Student: The target is a bacterial protein with a flavin reductase-like domain. Its site spans a helix, neighboring strands and loops.

The target sequence is: MESDQFRGIMRQLATGVTVVTSRSGTEPVGMTVSAFNSVAVDPPLVLVCLTVGGATTMAVSATNKFTVNILADDQAELSNRFAFTEQEQRFDELEWTWTELGTPRLHGLLAHLDCEVTDAVVAGDHVVFIGAVVGGDRHDGTPLMYTDGGYHRPEPIGS

The starting binder, a helical miniprotein of 64 residues, is: SQEEIEEAYDEYVEEAFSIYDTMLQTIEDEGGSEEAKLLLKREFTLLMFRSSKLVNQVIKALNQ

The two are predicted to dock like this:
């Protein structure tokens, strides 16, 4: 299967949008990730898939810590920032705080999950990290969705 | 102490990335393949994960 065909098929699966964040030395790093899912409830485990060789990927590997920042529907610009701008500029003039794990938590989120890596598997040009959830919170709001190459808001069915 | 182990690990991480950067640059300077660069990136990622996991396990053991 050709790469363009694969991407076209995957765009049909609507997802939430996350920014995965970690720490490189003393500096915050992060990248936009749609390849996020729950894995287990007891214990609470998640997965994220990160590109091999990226700054965030290397930081997660070196620290075993990451935060999943689940974006709200008014945060499409934040999603684009962590996907397309230079790593050194991603946190410029942005409101965020360090978690107890030493990972960045962005502000205005729908939710966040603070994770410790328990396993890592290299798969092609990505690493699948399994994270044990050790903290998190949620807020009122509507999720940012990504499908068919664009950002969307969910609407209730049957109203 | 936990602080001594954490400080030693931070120094190790700095040196490990410096060595990695040198190896990656050498591959590029000598016309190495994209396959060789990908191999280095994959194996270094796993090395850092295993190193971090070991340090966290040792710290856990000290706090038992």
């Amino acid at each position: 299967m050709e790469s363009d065909q694969f991407r076209g098929i995957m765009r049909q699966l609507a997802t939430g949008v996350t920014v995965v964040t970690s720490r490189s030395g003393t500096e915050p790093v992060g990248m936009t990730v749609s390849a996020f899912n729950s894995v287990a409830v007891d214990p609470p485990l998640v997965l994220v898939c990160l590109t091999v060789g990226g700054a965030t990927t290397m930081a997660v590997s070196a620290t075993n810590k990451f935060t999943v920042n689940i974006l709200a529907d008014d945060q499409a610009e934040l999603s684009n920032r962590f996907a397309f701008t230079e790593q050194e500029q991603r946190f410029d003039e942005l409101e965020w705080t360090w978690t107890e794990l030493g990972t960045p938590r962005l502000h205005g989120l729908l939710a966040h999950l603070d994770c410790e890596v328990t396993d890592a598997v290299v798969a092609g040009d990505h690493v699948v990290f399994i994270g044990a959830v050790v903290g998190g919170d949620r807020h009122d709001g509507t999720p940012l969705m990504y499908t068919d190459g664009g950002y969307h808001r969910p609407e209730p069915i049957g109203s | 102490s936990q602080e001594e182990i954490e400080e030693a690990y931070d120094e190790y991480v700095e040196e490990a990335f410096s060595i990695y950067d040198t190896m990656l640059q050498t591959i590029e300077d000598e016309g190495g393949s994209e396959e060789a660069k990908l191999l280095l990136k994959r194996e270094f990622t796993l090395l850092m994960f295993r190193s971090s996991k070991l340090v966290n396990q040792v710290i856990k053991a000290l706090n038992q």

How do they meet?

Tutor: Binder helix 1 lies against target M58 and A62. Helix 2 also touches that target helix, and reaches the loop at V52 and strand residues from V117 to V127. All structures and effects here are computed, and none is confirmed by experiment. Each mutant is compared with the reference, the best design so far.

Student: Binder V13 grazes target A62, while F49 lies against N64, V117, D119 and A120. What do V13→W and F49→L do?

Tutor: They are predicted to diminish binding greatly, so the start remains the reference. No reliable complex emerges. Tryptophan may be too bulky, or leucine may cover the strand poorly, but the effects cannot be separated.

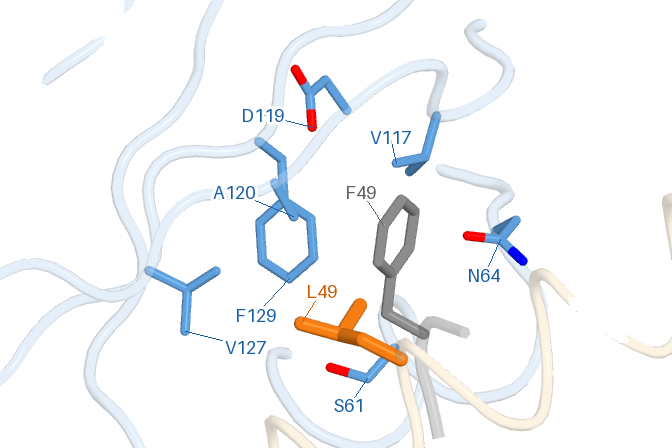
F49→L near target S61, N64, V117, D119 and A120, with the old side chain gray, the new one orange and target residues blue. Each close-up shows one of several predicted models, with close polar atoms joined by dashes; only those that persist from model to model count as bonds in the text.

Student: Binder S52 hydrogen bonds to the backbone of target A62 and T63. What about S52→G?

Tutor: That substitution is computed to be favorable and enters the reference. Glycine itself makes little contact, but binder V13 now rests on A62, and a backbone hydrogen bond with target S61 shifts from binder F49 to T45. Removing the side chain probably lets the helices settle together.

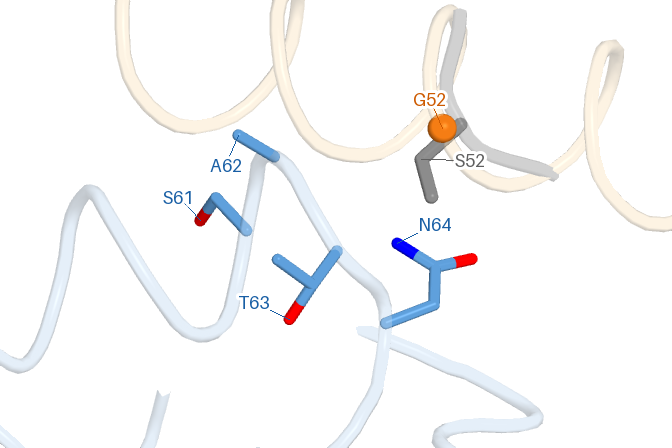
S52→G beside target S61, A62, T63 and N64.

Student: Binder R42 touches target V52 and V122 and bonds to the G124 backbone, F44 covers M58, and M48 meets S61 and A62. How do R42→M, F44→V and M48→T fare?

Tutor: Together they are predicted to diminish binding and are dropped. T48 keeps its partners, but M42 retains only V122, and V44 hardly reaches M58. The lost hydrogen bond and reduced aromatic cover over M58 could both matter.

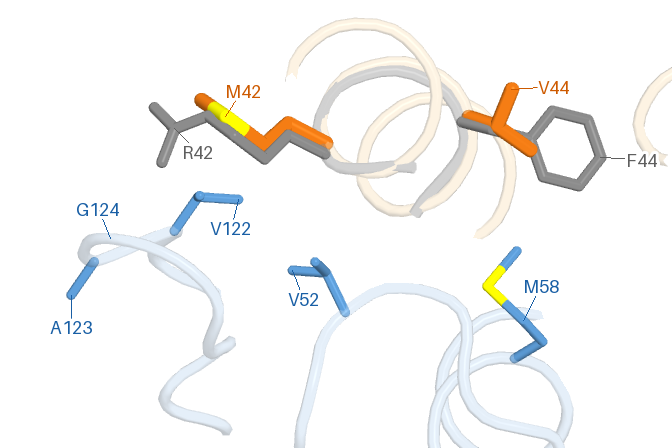
R42→M and F44→V with target V52, M58, V122 and G124.

Student: Binder D10 brushes target R23, and N56 hydrogen bonds to the T63 backbone. What follows from D10→N with N56→Y?

Tutor: This mutant is computed to be strongly unfavorable, and the reference stands. Neither new residue holds a steady contact, and binder F49 and K53 lose their backbone hydrogen bonds to target N64. This end of helix 2 seems to loosen.

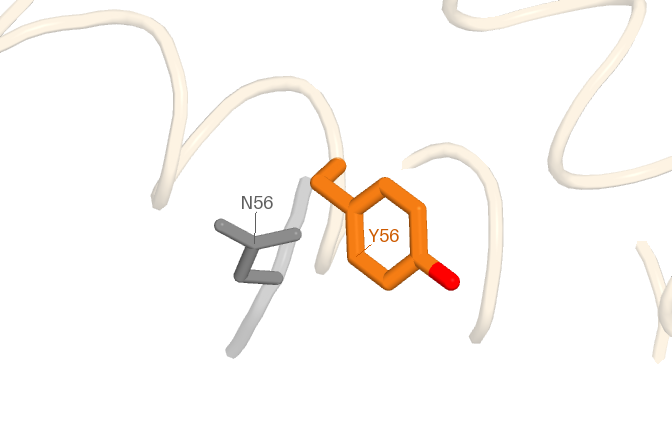
N56→Y, with the old binder laid onto the new pose and no target residue close enough to draw.

Student: Binder T45 sits against target V127, and F49 against S61, N64, V117, D119 and A120. What happens with T45→V and F49→Y?

Tutor: The pair is predicted to boost binding, and both carry forward. V45 adds contact with target V52, while Y49 keeps the strand packing and hydrogen bonds to the T118 backbone. Valine plausibly suits its nonpolar neighbors, and the tyrosine hydroxyl can satisfy an exposed backbone group. Either or both may be responsible.

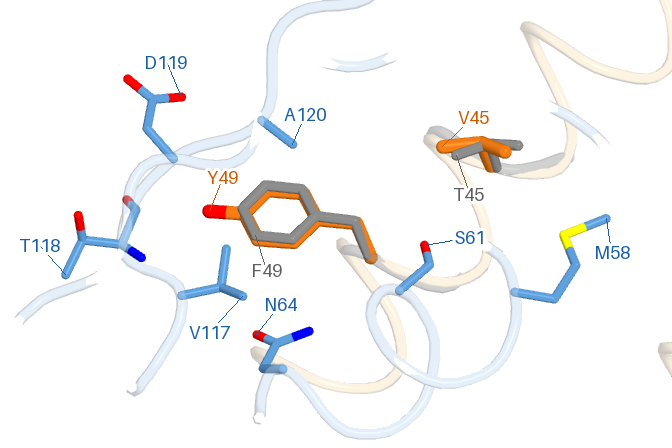
F49→Y and T45→V with target M58, S61, N64 and V117 through A120.

Student: Binder K41 leans on target V52, and Y49 has that bond to T118. What about K41→L with Y49→F?

Tutor: They are predicted to diminish binding sharply, so neither stays. L41 touches V52 and G53, and F49 still packs but lacks the T118 bond. Binder R42 also loses its bond to target G124. The missing hydroxyl probably contributes, though it is not isolated here.

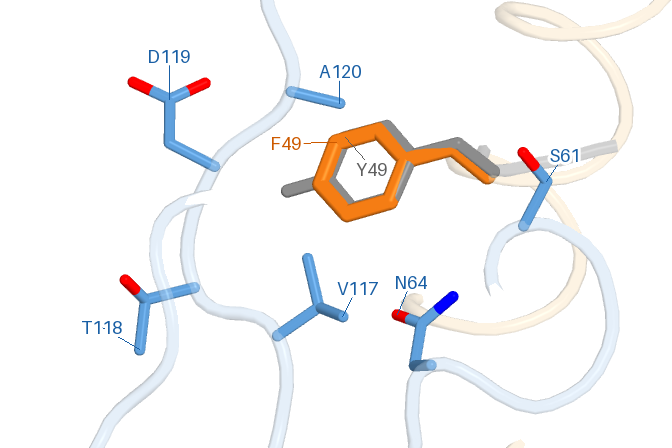
Y49→F among target S61, N64 and V117 through A120.

Student: And Y49→H alone, replacing the ring that lies across target V117, D119 and A120?

Tutor: It is computed to be unfavorable, and tyrosine stays. Histidine hydrogen bonds to target N64 and still touches D119 and A120, but gives up V117 and T118. The smaller ring apparently cannot span the same surface.

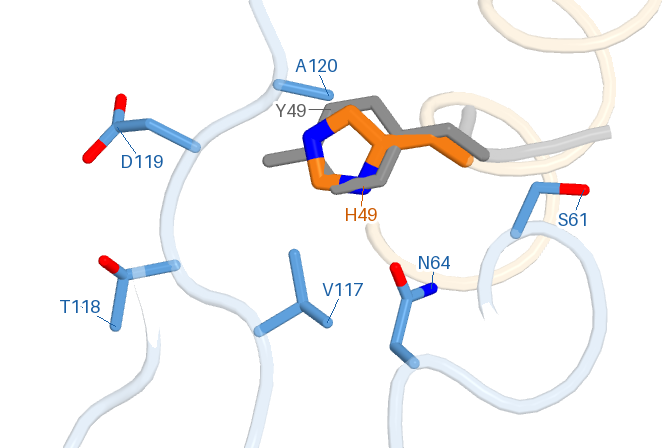
Y49→H with target S61, N64 and V117 through A120.

Student: Binder Y9 bonds to the backbone of target A62, L38 touches D125, and K41 touches V52. What comes of Y9→E, L38→E and K41→E?

Tutor: The combination is computed to be highly unfavorable and is discarded. The binder has no dependable placement, so contacts offer no explanation. Added negative charge near target D125 might be repelled, and glutamate is a poor stand-in for a nonpolar surface.

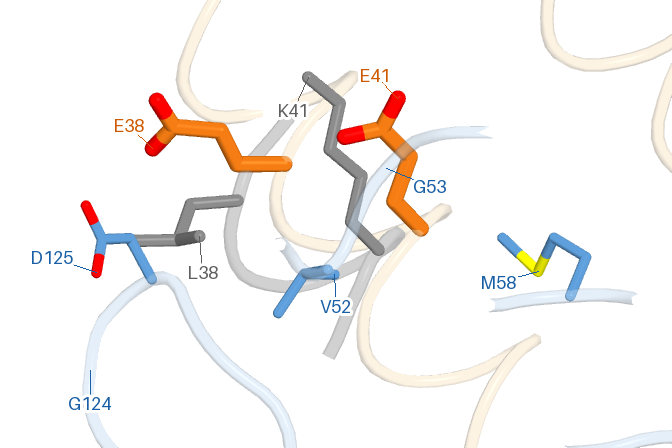
K41→E and L38→E near target V52, G53, M58, G124 and D125.

Student: Binder F17 rests on target M58, L39 has no lasting contact, and R42 meets V122 and the G124 backbone. How about F17→L, L39→E and R42→Q?

Tutor: This mutant is predicted to boost binding and becomes the reference. L17 and Q42 keep the same partners, E39 stays clear of the target, and binder V45 trades target V52 for M58. Such similar contacts do not explain the gain or single out one substitution.

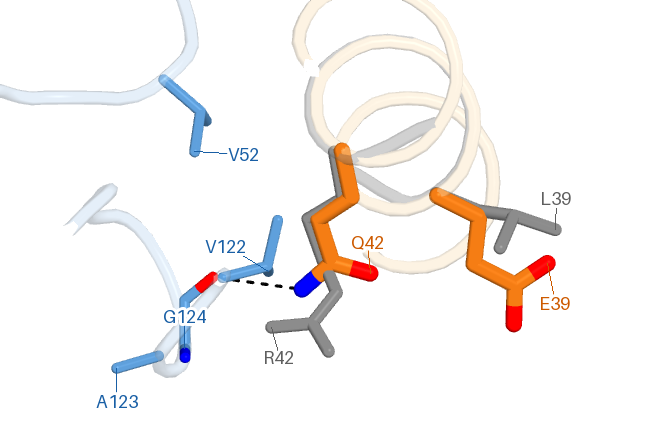
R42→Q and L39→E with target V52, V122, A123 and G124.

Student: Binder Y20 touches target M58, Q42 holds V122 and G124, and G52 skims A62 and N64. What do Y20→F, Q42→R and G52→A give?

Tutor: They are computed to be unfavorable, leaving the reference unchanged. F20 and R42 preserve their contacts, and A52 presses on target A62, T63 and N64. However, the reference's salt bridge from binder D10 to target R23 disappears, as does the bond from binder K53 to N64. Even a methyl group at position 52 may wedge the helices apart, consistent with the serine result.

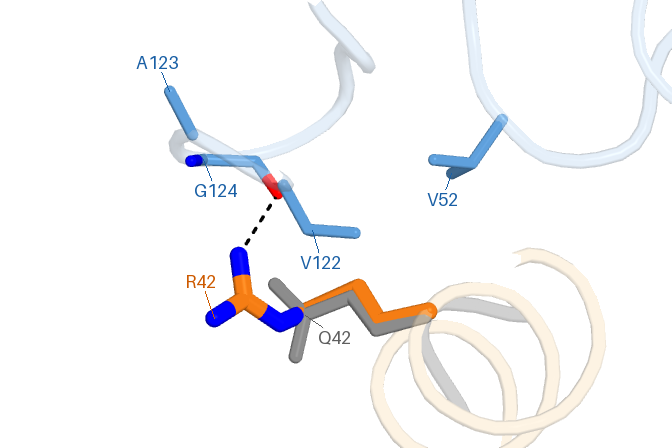
Q42→R beside target V52, V122, A123 and G124.

Student: Binder D10 pairs with target R23, K41 lies on V52 and G53, and F44 on M58. What about D10→E, K41→L and F44→A?

Tutor: The set is predicted to diminish binding and is not kept. E10 maintains the salt bridge and L41 the loop contacts, but A44 scarcely reaches M58. Losing the ring is a plausible cause, although K41→L also appears in an earlier unfavorable mutant.

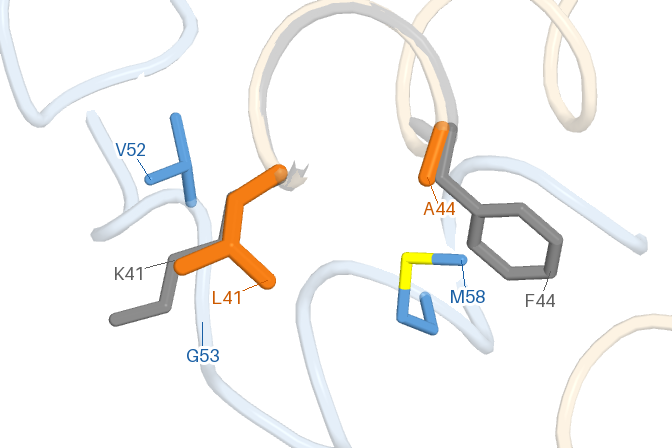
K41→L and F44→A with target V52, G53 and M58.

Student: Binder L38 contacts target D125, and N56 the T63 backbone. How do L38→A and N56→A turn out?

Tutor: They are computed to be very unfavorable, and the reference holds. Neither alanine keeps a steady contact, and the salt bridge to target R23 goes too. The original residues may secure opposite ends of the binding face of helix 2.

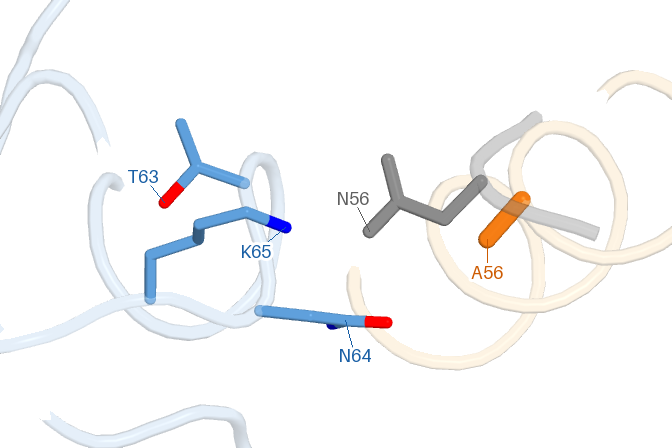
N56→A near target T63, N64 and K65.

Student: Binder V13 sits on target A62. What does V13→Q do?

Tutor: It is predicted to diminish binding, so valine remains. Glutamine only grazes A62, while binder D10 loses target R23 and L17 loses M58. A longer, polar side chain probably fits this small nonpolar contact badly and displaces helix 1.

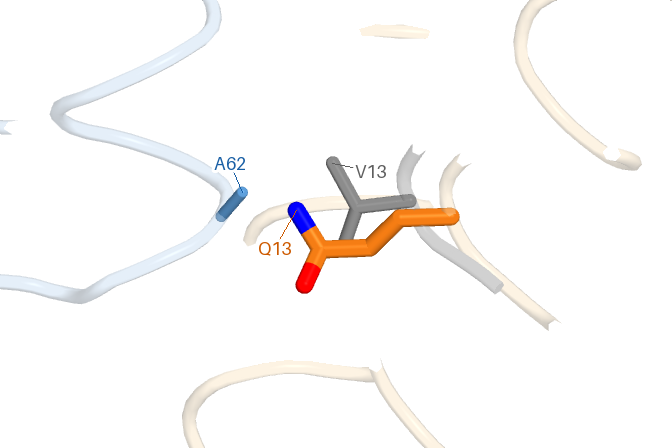
V13→Q beside target A62.

Student: Binder Y49 still covers target N64, V117, D119 and A120 and bonds to T118. What about Y49→T?

Tutor: Threonine is computed to be unfavorable and is not adopted. It hydrogen bonds to target S61 and touches A120, but loses V117, T118 and D119. As with histidine, a new nearby bond seems not to replace tyrosine's reach.

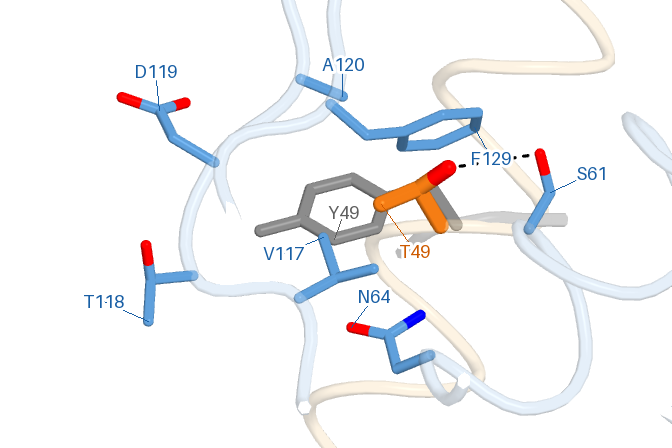
Y49→T with target S61, N64, V117 through A120 and F129.

Student: Binder Y20 lies against target M58, and N56 bonds to the T63 backbone. What is the effect of Y20→N and N56→E?

Tutor: The pair is predicted to diminish binding and is set aside. N20 leaves M58. E56 forms a salt bridge with target K65 but sits near the like charge of E116, and its side chain cannot donate a hydrogen bond as asparagine's does. Either substitution could account for the loss.

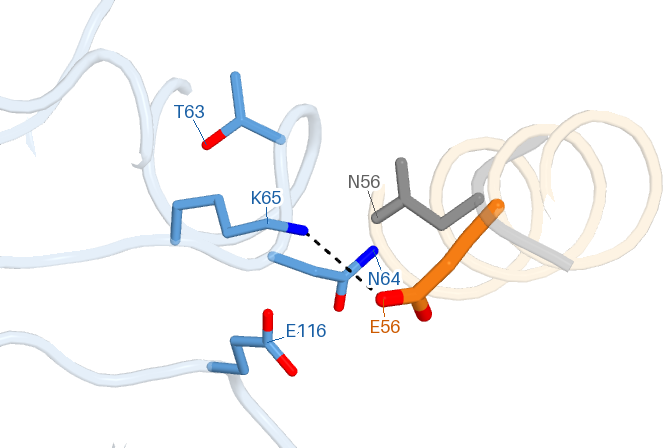
N56→E near target T63, N64, K65 and E116.

Student: With binder D10 on target R23, F44 on M58 and N56 on T63, what do D10→E, F44→W and N56→P do?

Tutor: They are computed to be strongly unfavorable, and none is retained. No trustworthy arrangement is predicted, so any reason is conjecture. Proline may distort helix 2, and tryptophan may crowd M58.

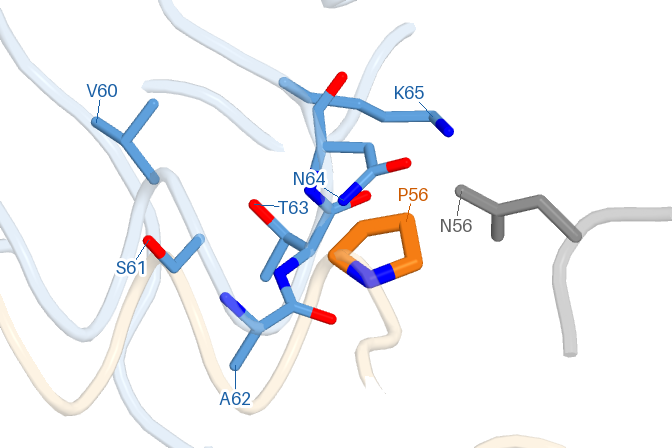
N56→P, with the mutant laid onto the earlier design's pose, near target V60 through K65.

Student: Which design is best overall?

Tutor: The one carrying F17→L, L39→E, R42→Q, T45→V, F49→Y and S52→G. Together these are predicted to boost binding greatly over the start, with a confidently modelled interface.

Its sequence is: SQEEIEEAYDEYVEEALSIYDTMLQTIEDEGGSEEAKLELKQEFVLLMYRSGKLVNQVIKALNQ

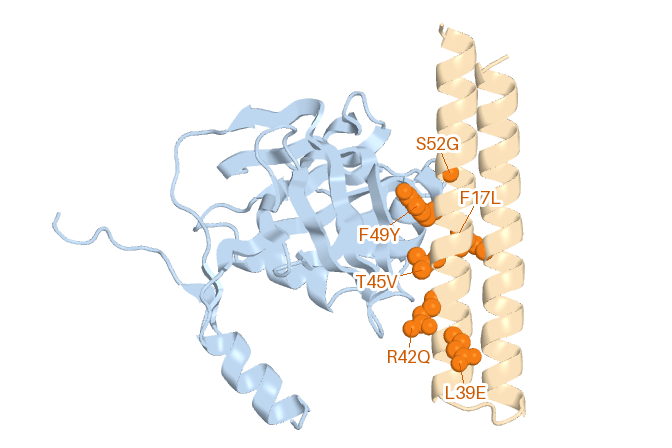
The final complex, with the target pale blue, the binder pale orange and side chains that differ from the start as orange spheres.

Student: So what does this target want from a binder?

Tutor: The predictions favor tyrosine at binder position 49, lying along the target strand and bonding to the T118 backbone. Beside target A62 they favor a close fit, with glycine at 52 and a compact nonpolar valine at 13. Single substitutions support these choices.

Less certainly, because the evidence comes from combined substitutions, they favor nonpolar cover over target M58 from binder L17, Y20, F44 and V45. Around that core, they favor amides at 42 and 56 bonding to the backbones of target G124 and T63, an acid at 10 facing R23, and leucine at 38 against D125.

They disfavor smaller residues at 49, a side chain at 52 and a long polar one at 13. Mutants that strip cover from target M58, replace binder N56, or put acids at 9, 38 and 41 together are also predicted to diminish binding.